# A minibinder against an FG-GAP repeat-containing protein

An isoleucine in a target loop is the landmark of this site, with aromatic, aliphatic and arginine side chains of the starting binder gathered around it. The target is an FG-GAP repeat-containing protein from Bacteroidota, and the binder has 71 residues. All structures and binding effects here are inferred by computation, not observed.

Target sequence: MRPFLLIIFLVTLIAGHSQTPTLPTWFSDAIKSKGLDKKYDISSFLKPSFLQADFSGDATQDIAVLVIEKGTKRKGILLIHGRTREHFLFGAGTAFGSGDKDFKWADKWKIYTKKTAYETQFDKESGDILGSKEIKLARPGIIIEDYEDGAALAGGIIYWNGKKYIWIHQGE

Starting binder: MIRVERVVVEPSKRRGYYFLIVHLDVDGREIIVSLVLYLDEDGSLTLIYIMVYDPEDDDVEIYWVRRVLFR

Co-folded model of the target and the binder:
């Protein structure tokens, strides 16, 4: 009996180290039941192919995937809250922050886990950079940015403020 | 030992703004320091902020400056 338990444990460890993460079935089911698969294709235009964290702060894991809007090929993010199944579109035909309707400009995305963000402030008339505003974060967000030669040029943090997702502008 | 590996200048989409991107080797570790600069019509150059990126930690730190360097 003990040798079988050890073998099962070792096989599980080996399988875990060699596995690529896959989307949980609840997410695929939600996309299908909401008819979102008729409007969007899941894509891997950035890495990783999806992000999983408690973006909403309700102690349940939420999932964001990269999508391409059918027909227009506009790029964006589809996020679904794991507990409520509420879904959100950023880009892919839905304007959001400075990313607008098409996130084709993005080179990198990841979970933003820092407890502070510095939002770039712009003059409304000239568009000049005025400085930054400190924002305290209670939950993880999604940072998505344009990179050039190893430098993050511009982007934003997609962040749940308790009522809606907001855009916290990063860089210029 | 700190060595400057490469310096690149990239114009911003925001008129008058430039990225001065400096690739450093800090004891075998790559660090990327980006200076965001504003070049005024009169030739004044202002440093707006500095960005320090550490690829190994995938971490960015931003240091706000806003200081005229040259007139």
């Amino acid at each position: 009996m003990r040798p079988f338990l050890l073998i099962i444990f070792l096989v599980t460890l080996i399988a875990g180290h060699s596995q690529t993460p896959t989307l949980p079935t609840w997410f695929s089911d939600a996309i299908k039941s909401k008819g979102l698969d008729k409007k969007y294709d899941i894509s891997s235009f950035l890495k990783p192919s999806f992000l999983q964290a408690d973006f909403s702060g309700d102690a349940t894991q939420d999932i964001a995937v990269l999508v391409i809007e059918k027909g227009t090929k506009r790029k964006g993010i589809l996020l679904i809250h794991g507990r409520t199944r509420e879904h959100f579109l950023f880009g892919a035909g839905t304007a959001f922050g400075s990313g607008d309707k098409d996130f084709k400009w993005a080179d990198k995305w990841k979970i933003y886990t820092k407890k502070t963000a510095y939002e770039t402030q712009f003059d409304k008339e000239s568009g000049d950079i005025l400085g930054s505003k400190e924002i305290k974060l209670a939950r993880p967000g999604i940072i998505i940015e344009d990179y050039e030669d190893g430098a993050a040029l511009a982007g934003g943090i997609i962040y749940w403020n308790g009522k809606k997702y907001i855009w916290i502008h990063q860089g210029e | 030992m700190i060595r400057v590996e490469r310096v690149v200048v990239e114009p911003s989409k925001r008129r008058g703004y430039y990225f001065l991107i400096v690739h450093l080797d800090v004891d075998g570790r790559e660090i990327i320091v980006s200076l965001v600069l504003y070049l005024d019509e009169d030739g004044s150059l202002t440093l707006i902020y500095i960005m320090v990126y550490d690829p190994e930690d995938d971490d960015v730190e931003i240091y706000w400056v806003r200081r005229v360097l040259f007139r």

Mutated positions always belong to the binder. Each mutant is made from and compared with the incumbent, the best design so far.

## The I129 loop and the acidic patch

The first mutant changes R to I at position 14 and R to Y at position 66. Binder R14 lies against target F122 and I129, hydrogen-bonds to the G127 backbone and forms a salt bridge with E172. Binder R66 touches target L130 and bonds to the backbone of I129 and L130. Computed binding goes down, and no reliable complex emerges. Lost arginine hydrogen bonds may be responsible, though neither mutation is isolated.

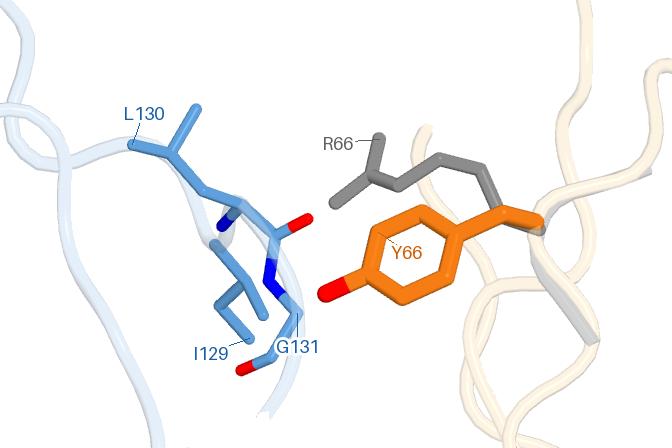
R to Y at position 66, overlaid on the incumbent's pose near target I129, L130 and G131, with the old side chain gray, the new one orange and target residues blue. These views use one predicted model apiece and draw its polar contacts as dashes; the description keeps to bonds found in a majority of the models.

Next comes F to W at position 19, where the phenyl ring on binder strand 2 rests against target L153 and E172. Predicted affinity decreases. The binder cannot be placed with confidence, perhaps because the larger, rigid indole fits this space poorly.

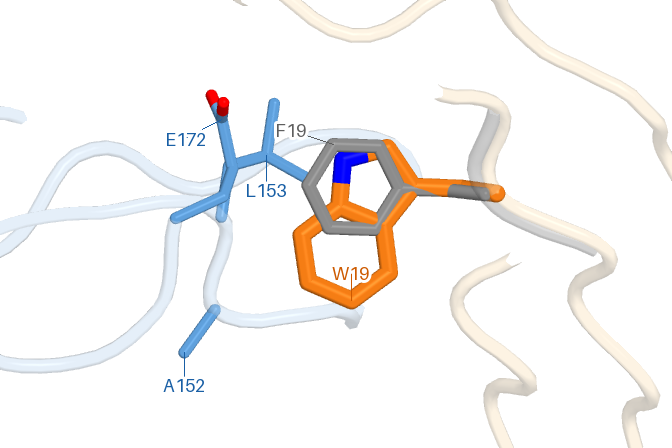
F to W at position 19, overlaid on the incumbent's pose near target A152, L153 and E172.

On binder strand 3, I to S at position 32 replaces a side chain touching target G150. The mutation is predicted to be harmless but no real gain, so the incumbent stays. Serine still reaches G150, suggesting that this contact needs little bulk. Elsewhere, binder M51 and V60 gain contacts with target alanines, while binder D58 loses its salt bridge to target K110.

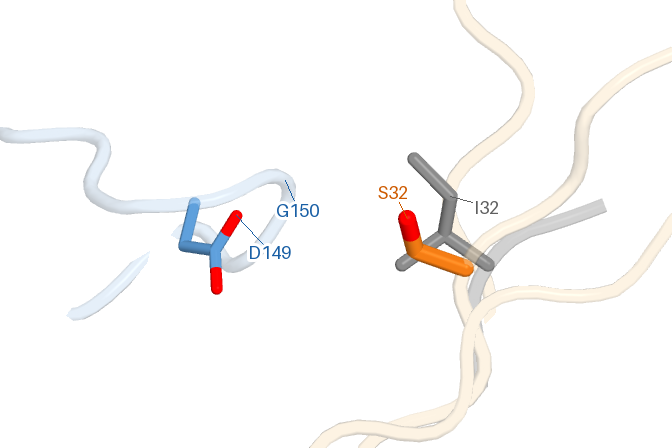
I to S at position 32, beside target D149 and G150.

R to A at position 14 removes the arginine spanning the target's I129 loop and E172, while M to D at position 51 replaces a contact with target A152. This mutant comes out behind in the prediction, with no dependable placement. Alanine lacks arginine's reach, and aspartate brings negative charge toward an acidic region, so either could contribute.

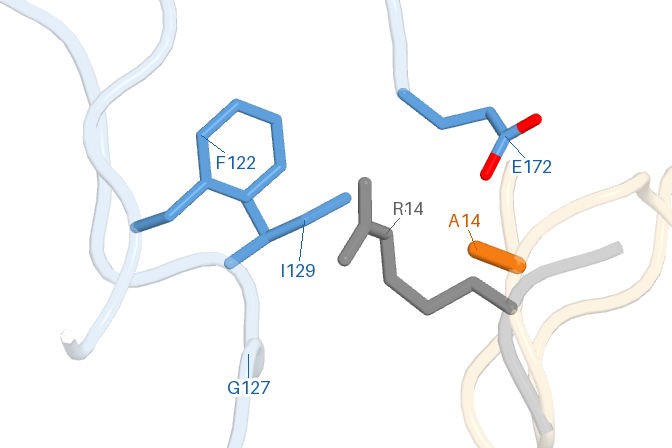
R to A at position 14, overlaid on the incumbent's pose near target F122, G127, I129 and E172.

S to K at position 12 is paired with I to M at position 32. The loop serine hydrogen-bonds to target E172, and the isoleucine covers target G150. The pair is predicted to be harmful. Lysine might seem a natural partner for E172, but the modelled complex is too uncertain to show what either new residue does.

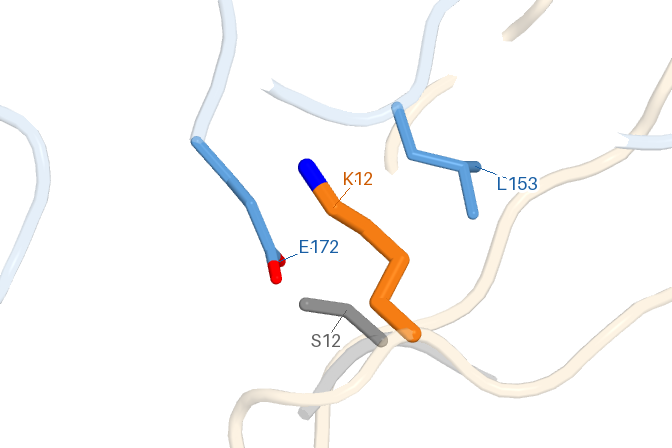
S to K at position 12, with target L153 and E172.

Another mutant combines H to E at position 23 with R to L at position 66. The histidine hydrogen-bonds to both side chain and backbone of target D149, and the arginine to the backbone of target I129 and L130. Predicted affinity decreases, and the binding geometry is unresolved. Glutamate may repel D149, and a leucine side chain cannot donate hydrogen bonds.

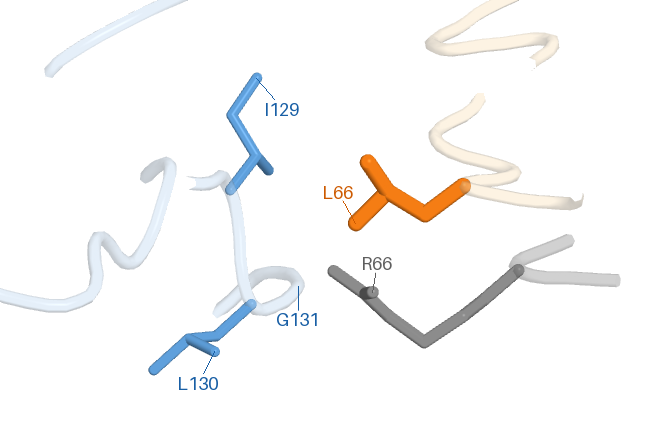
R to L at position 66, with target I129, L130 and G131.

S to A at position 12 deletes the hydroxyl that bonds to target E172, and I to H at position 21 replaces a nonpolar contact with target A151. Computed binding goes down. Without a trustworthy structure, the missing hydrogen bond and the more polar ring both remain possible causes.

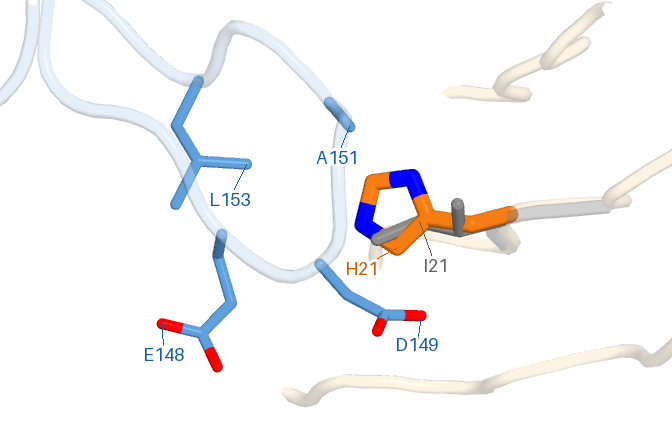
I to H at position 21, overlaid on the incumbent's pose near target E148, D149, A151 and L153.

Two neighbors of target E172 change together: R to Y at position 14, its salt-bridge partner, and F to I at position 19, which also meets target L153. The prediction puts this mutant behind and offers no firm docking arrangement. Losing the positive charge or reshaping the contact with L153 could each matter.

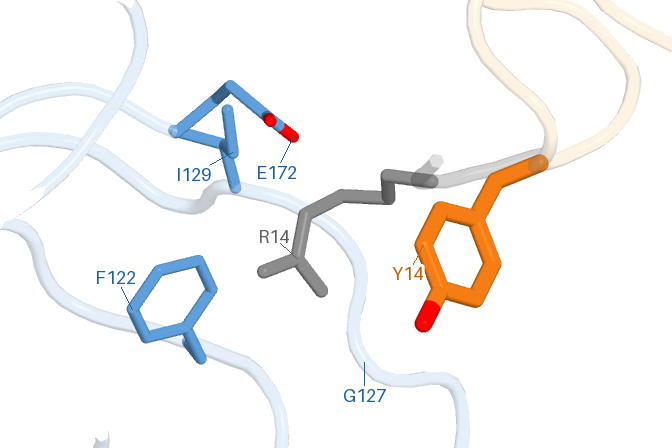
R to Y at position 14, overlaid on the incumbent's pose near target F122, G127, I129 and E172.

## The target segment from Y147 to A152

With the starting design still the incumbent, Y to T at position 53 removes a strand 4 residue that hydrogen-bonds to target K108 and leans on Y147. Predicted affinity increases greatly, and this mutant becomes the incumbent. Threonine only grazes target G150. Binder I21 gains contact with target E148, while binder W64 and R66 lose hydrogen bonds to target S132 and L130, respectively. These contacts do not explain so large a gain, though a smaller side chain may let the sheet settle more comfortably.

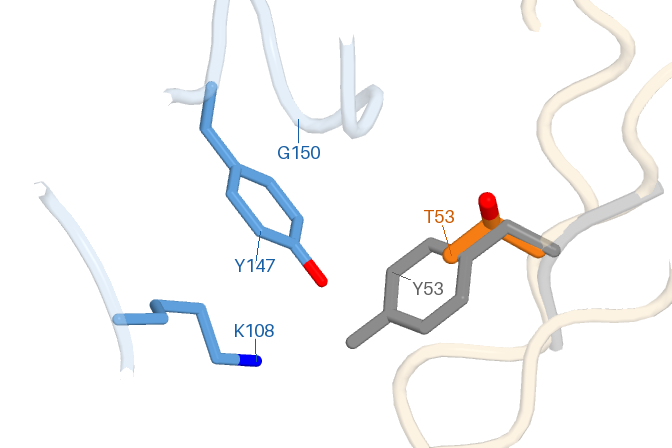
Y to T at position 53, with target K108, Y147 and G150.

I to V at position 32 and S to A at position 34 trim strand 3, where the isoleucine meets target G150 and the serine brushes A151. Together they are predicted to be harmful. Valine touches both target residues, alanine stays marginal, and binder I21 loses target E148. Since serine is tolerated at position 32 in the starting design, the lost hydroxyl at 34 is a suspect, but it is not tested alone.

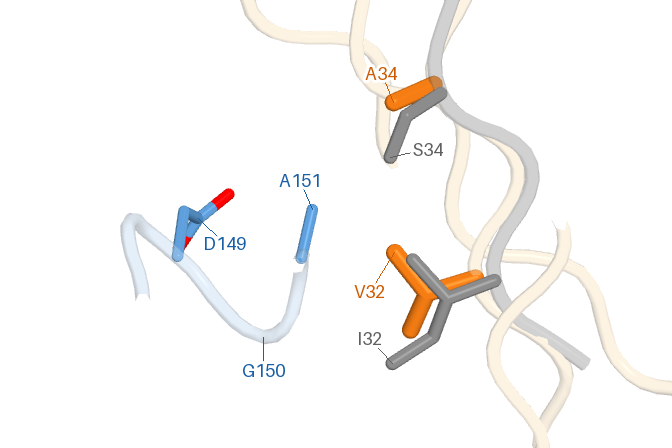
I to V at position 32 and S to A at position 34, with target D149, G150 and A151.

M to F at position 51 alters the contact with target A152, and D to Q at position 59 neutralizes a salt-bridge partner of target K114. Computed binding goes down sharply, leaving no credible placement. A rigid ring may crowd a spot that suits flexible methionine, and the lost charge pair may add to the cost.

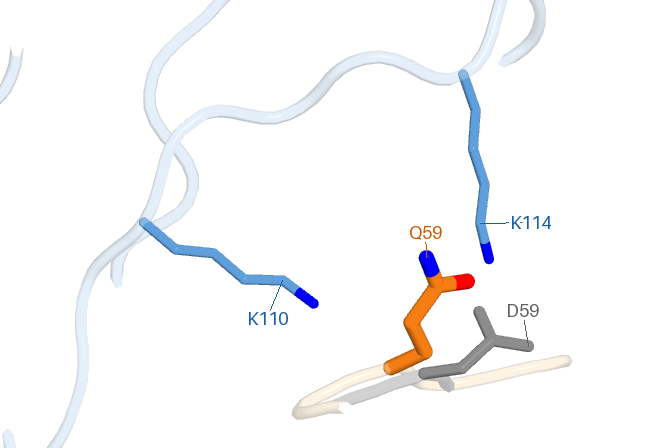
D to Q at position 59, overlaid on the incumbent's pose near target K110 and K114.

## Around the target's glutamates and lysines

E to K at position 10 reverses a negative charge lying against target E148. It comes with D to S at position 42, in a loop without steady target contact. The mutant comes out ahead in the prediction, and both mutations are carried forward. Binder K10 forms a salt bridge with E148, so turning repulsion into attraction is the likely reason, although the mutations are not separated. Binder T53 also gains a hydrogen bond to the target A152 backbone, while the contact of binder I21 with E148 and the bridge from binder D58 to target K110 disappear.

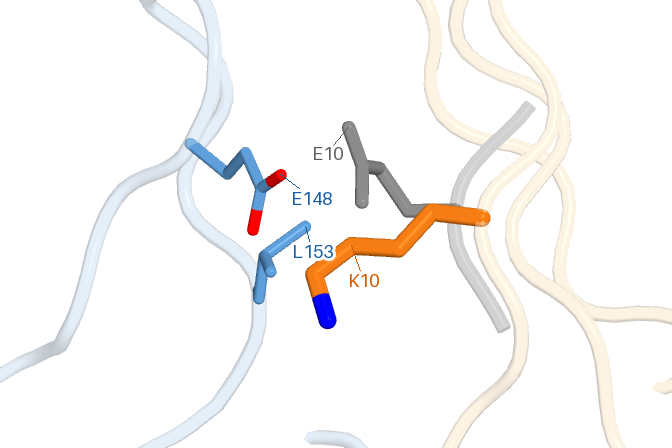
E to K at position 10, with target E148 and L153.

The next mutant carries R to E at position 14 and E to H at position 61, whose original residues form salt bridges with target E172 and K114, respectively. Predicted affinity decreases steeply, and the complex is poorly defined. Both bridges are probably lost, and the new glutamate may repel E172.

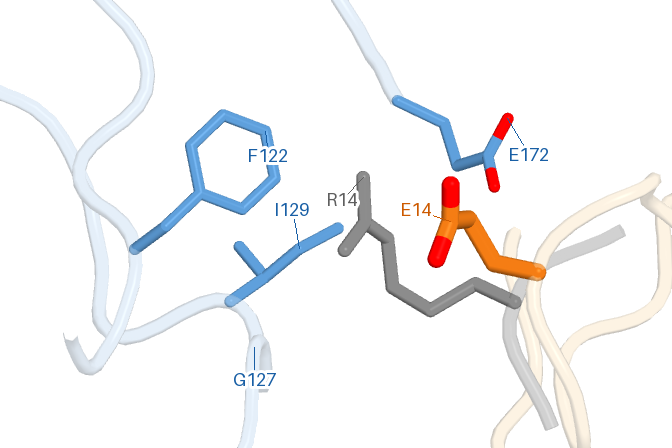
R to E at position 14, with target F122, G127, I129 and E172.

V to L at position 33, on strand 3, accompanies D to K at position 57, in a loop. Neither original residue keeps contact with the target. Computed binding goes up, and the pair joins the incumbent. The new residues make no steady contact either, but binder I21 regains target E148 and binder D58 recovers its salt bridge to target K110. An indirect effect on the binder's shape or local charge is plausible.

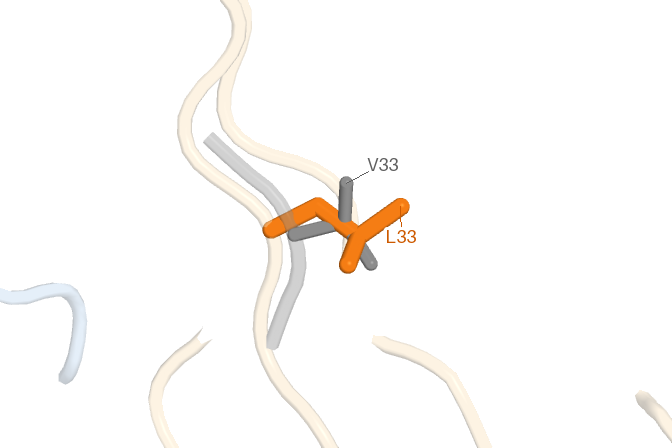
V to L at position 33, with no target residue close enough to draw.

## The surface around A152 and L153

F to R at position 19 puts a charge in place of the ring touching target L153 and E172. Predicted affinity is essentially unchanged, and phenylalanine is kept. Arginine maintains the L153 contact and bridges to target E148 and E172, but binder R14 loses its own bridge to E172. The arginines may compete for one partner, offsetting the gain.

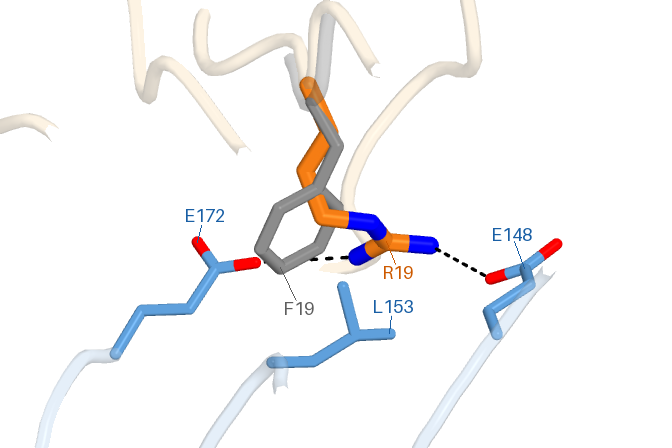
F to R at position 19, with target E148, L153 and E172.

S to N at position 34 comes with V to T at position 60. The serine skims target A151, A152 and L153, while the valine touches A152 and bonds through its backbone to target K114. Computed binding holds about level, so the incumbent stands. Asparagine meets A151 and bonds to the A152 backbone, and threonine keeps only the K114 bond. Losses elsewhere, including the bond from binder H23 to the target D149 side chain, may cancel the gains.

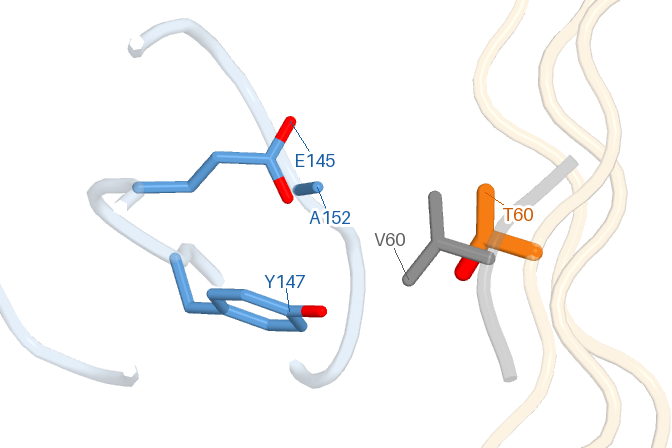
V to T at position 60, with target E145, Y147 and A152.

I to R at position 32 and M to N at position 51 replace nonpolar residues, the first covering target G150 and A151, the second A152 and L153. This mutant comes out far behind in the prediction. Arginine keeps the old contacts and bonds to the target D149 backbone, while asparagine trades its packing for a bond to the A152 backbone. Binder I21 loses target A151, and binder H23 loses its bond to the D149 side chain. The new hydrogen bonds apparently cannot repay these losses and the cost of burying polar groups.

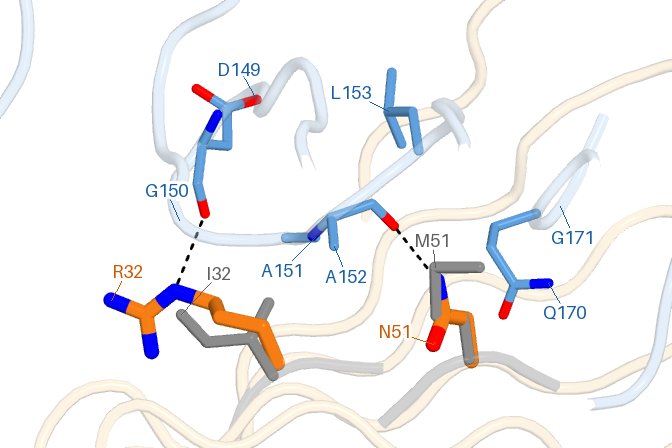
I to R at position 32 and M to N at position 51, with target D149 through L153, Q170 and G171.

S to F at position 34 enlarges a residue only lightly touching target A151 through L153. The mutation is predicted to be harmful. The ring reaches L153, but binder F19 loses that contact, and binder S12 and Y49 lose interactions with target E172. The added bulk seems to displace its neighbors.

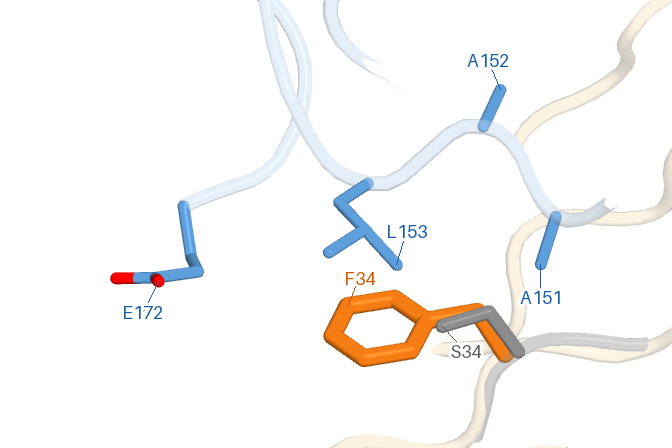
S to F at position 34, with target A151, A152, L153 and E172.

## The whole interface

The best design carries Y to T at position 53, E to K at position 10, D to S at position 42, V to L at position 33 and D to K at position 57. It comes out far ahead of the start in the prediction, with a confidently modelled interface.

Final binder: MIRVERVVVKPSKRRGYYFLIVHLDVDGREIILSLVLYLDESGSLTLIYIMVTDPEKDDVEIYWVRRVLFR

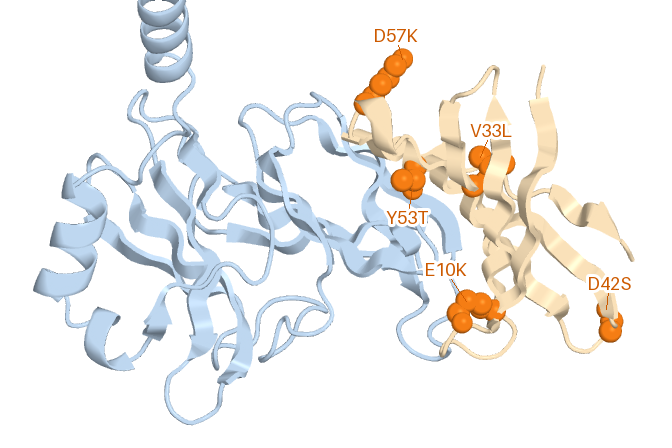
The final complex, with the target pale blue, the binder pale orange and side chains that differ from the start as orange spheres.

The predictions favor matching the target's charges. Binder R6, K10 and R14 face target D149, E148 and E172, while binder D58, D59 and E61 engage the target lysines K108, K110 and K114. Binder R14, Y17, I48 and W64 enclose target I129, and binder S12, H23, Y49 and R66 supply hydrogen bonds. Every mutant replacing R14 falls behind, although each carries a second mutation.

Over target G150 to L153, the predictions favor nonpolar side chains at binder positions 21 and 51, a compact threonine at 53 and a small polar residue at 34. Position 19 accepts phenylalanine or arginine, and position 32 isoleucine or serine. They disfavor tryptophan at 19, phenylalanine at 34 and tyrosine at 53. Paired mutations also suggest keeping methionine at 51 and avoiding acidic side chains opposite the target's acidic patch.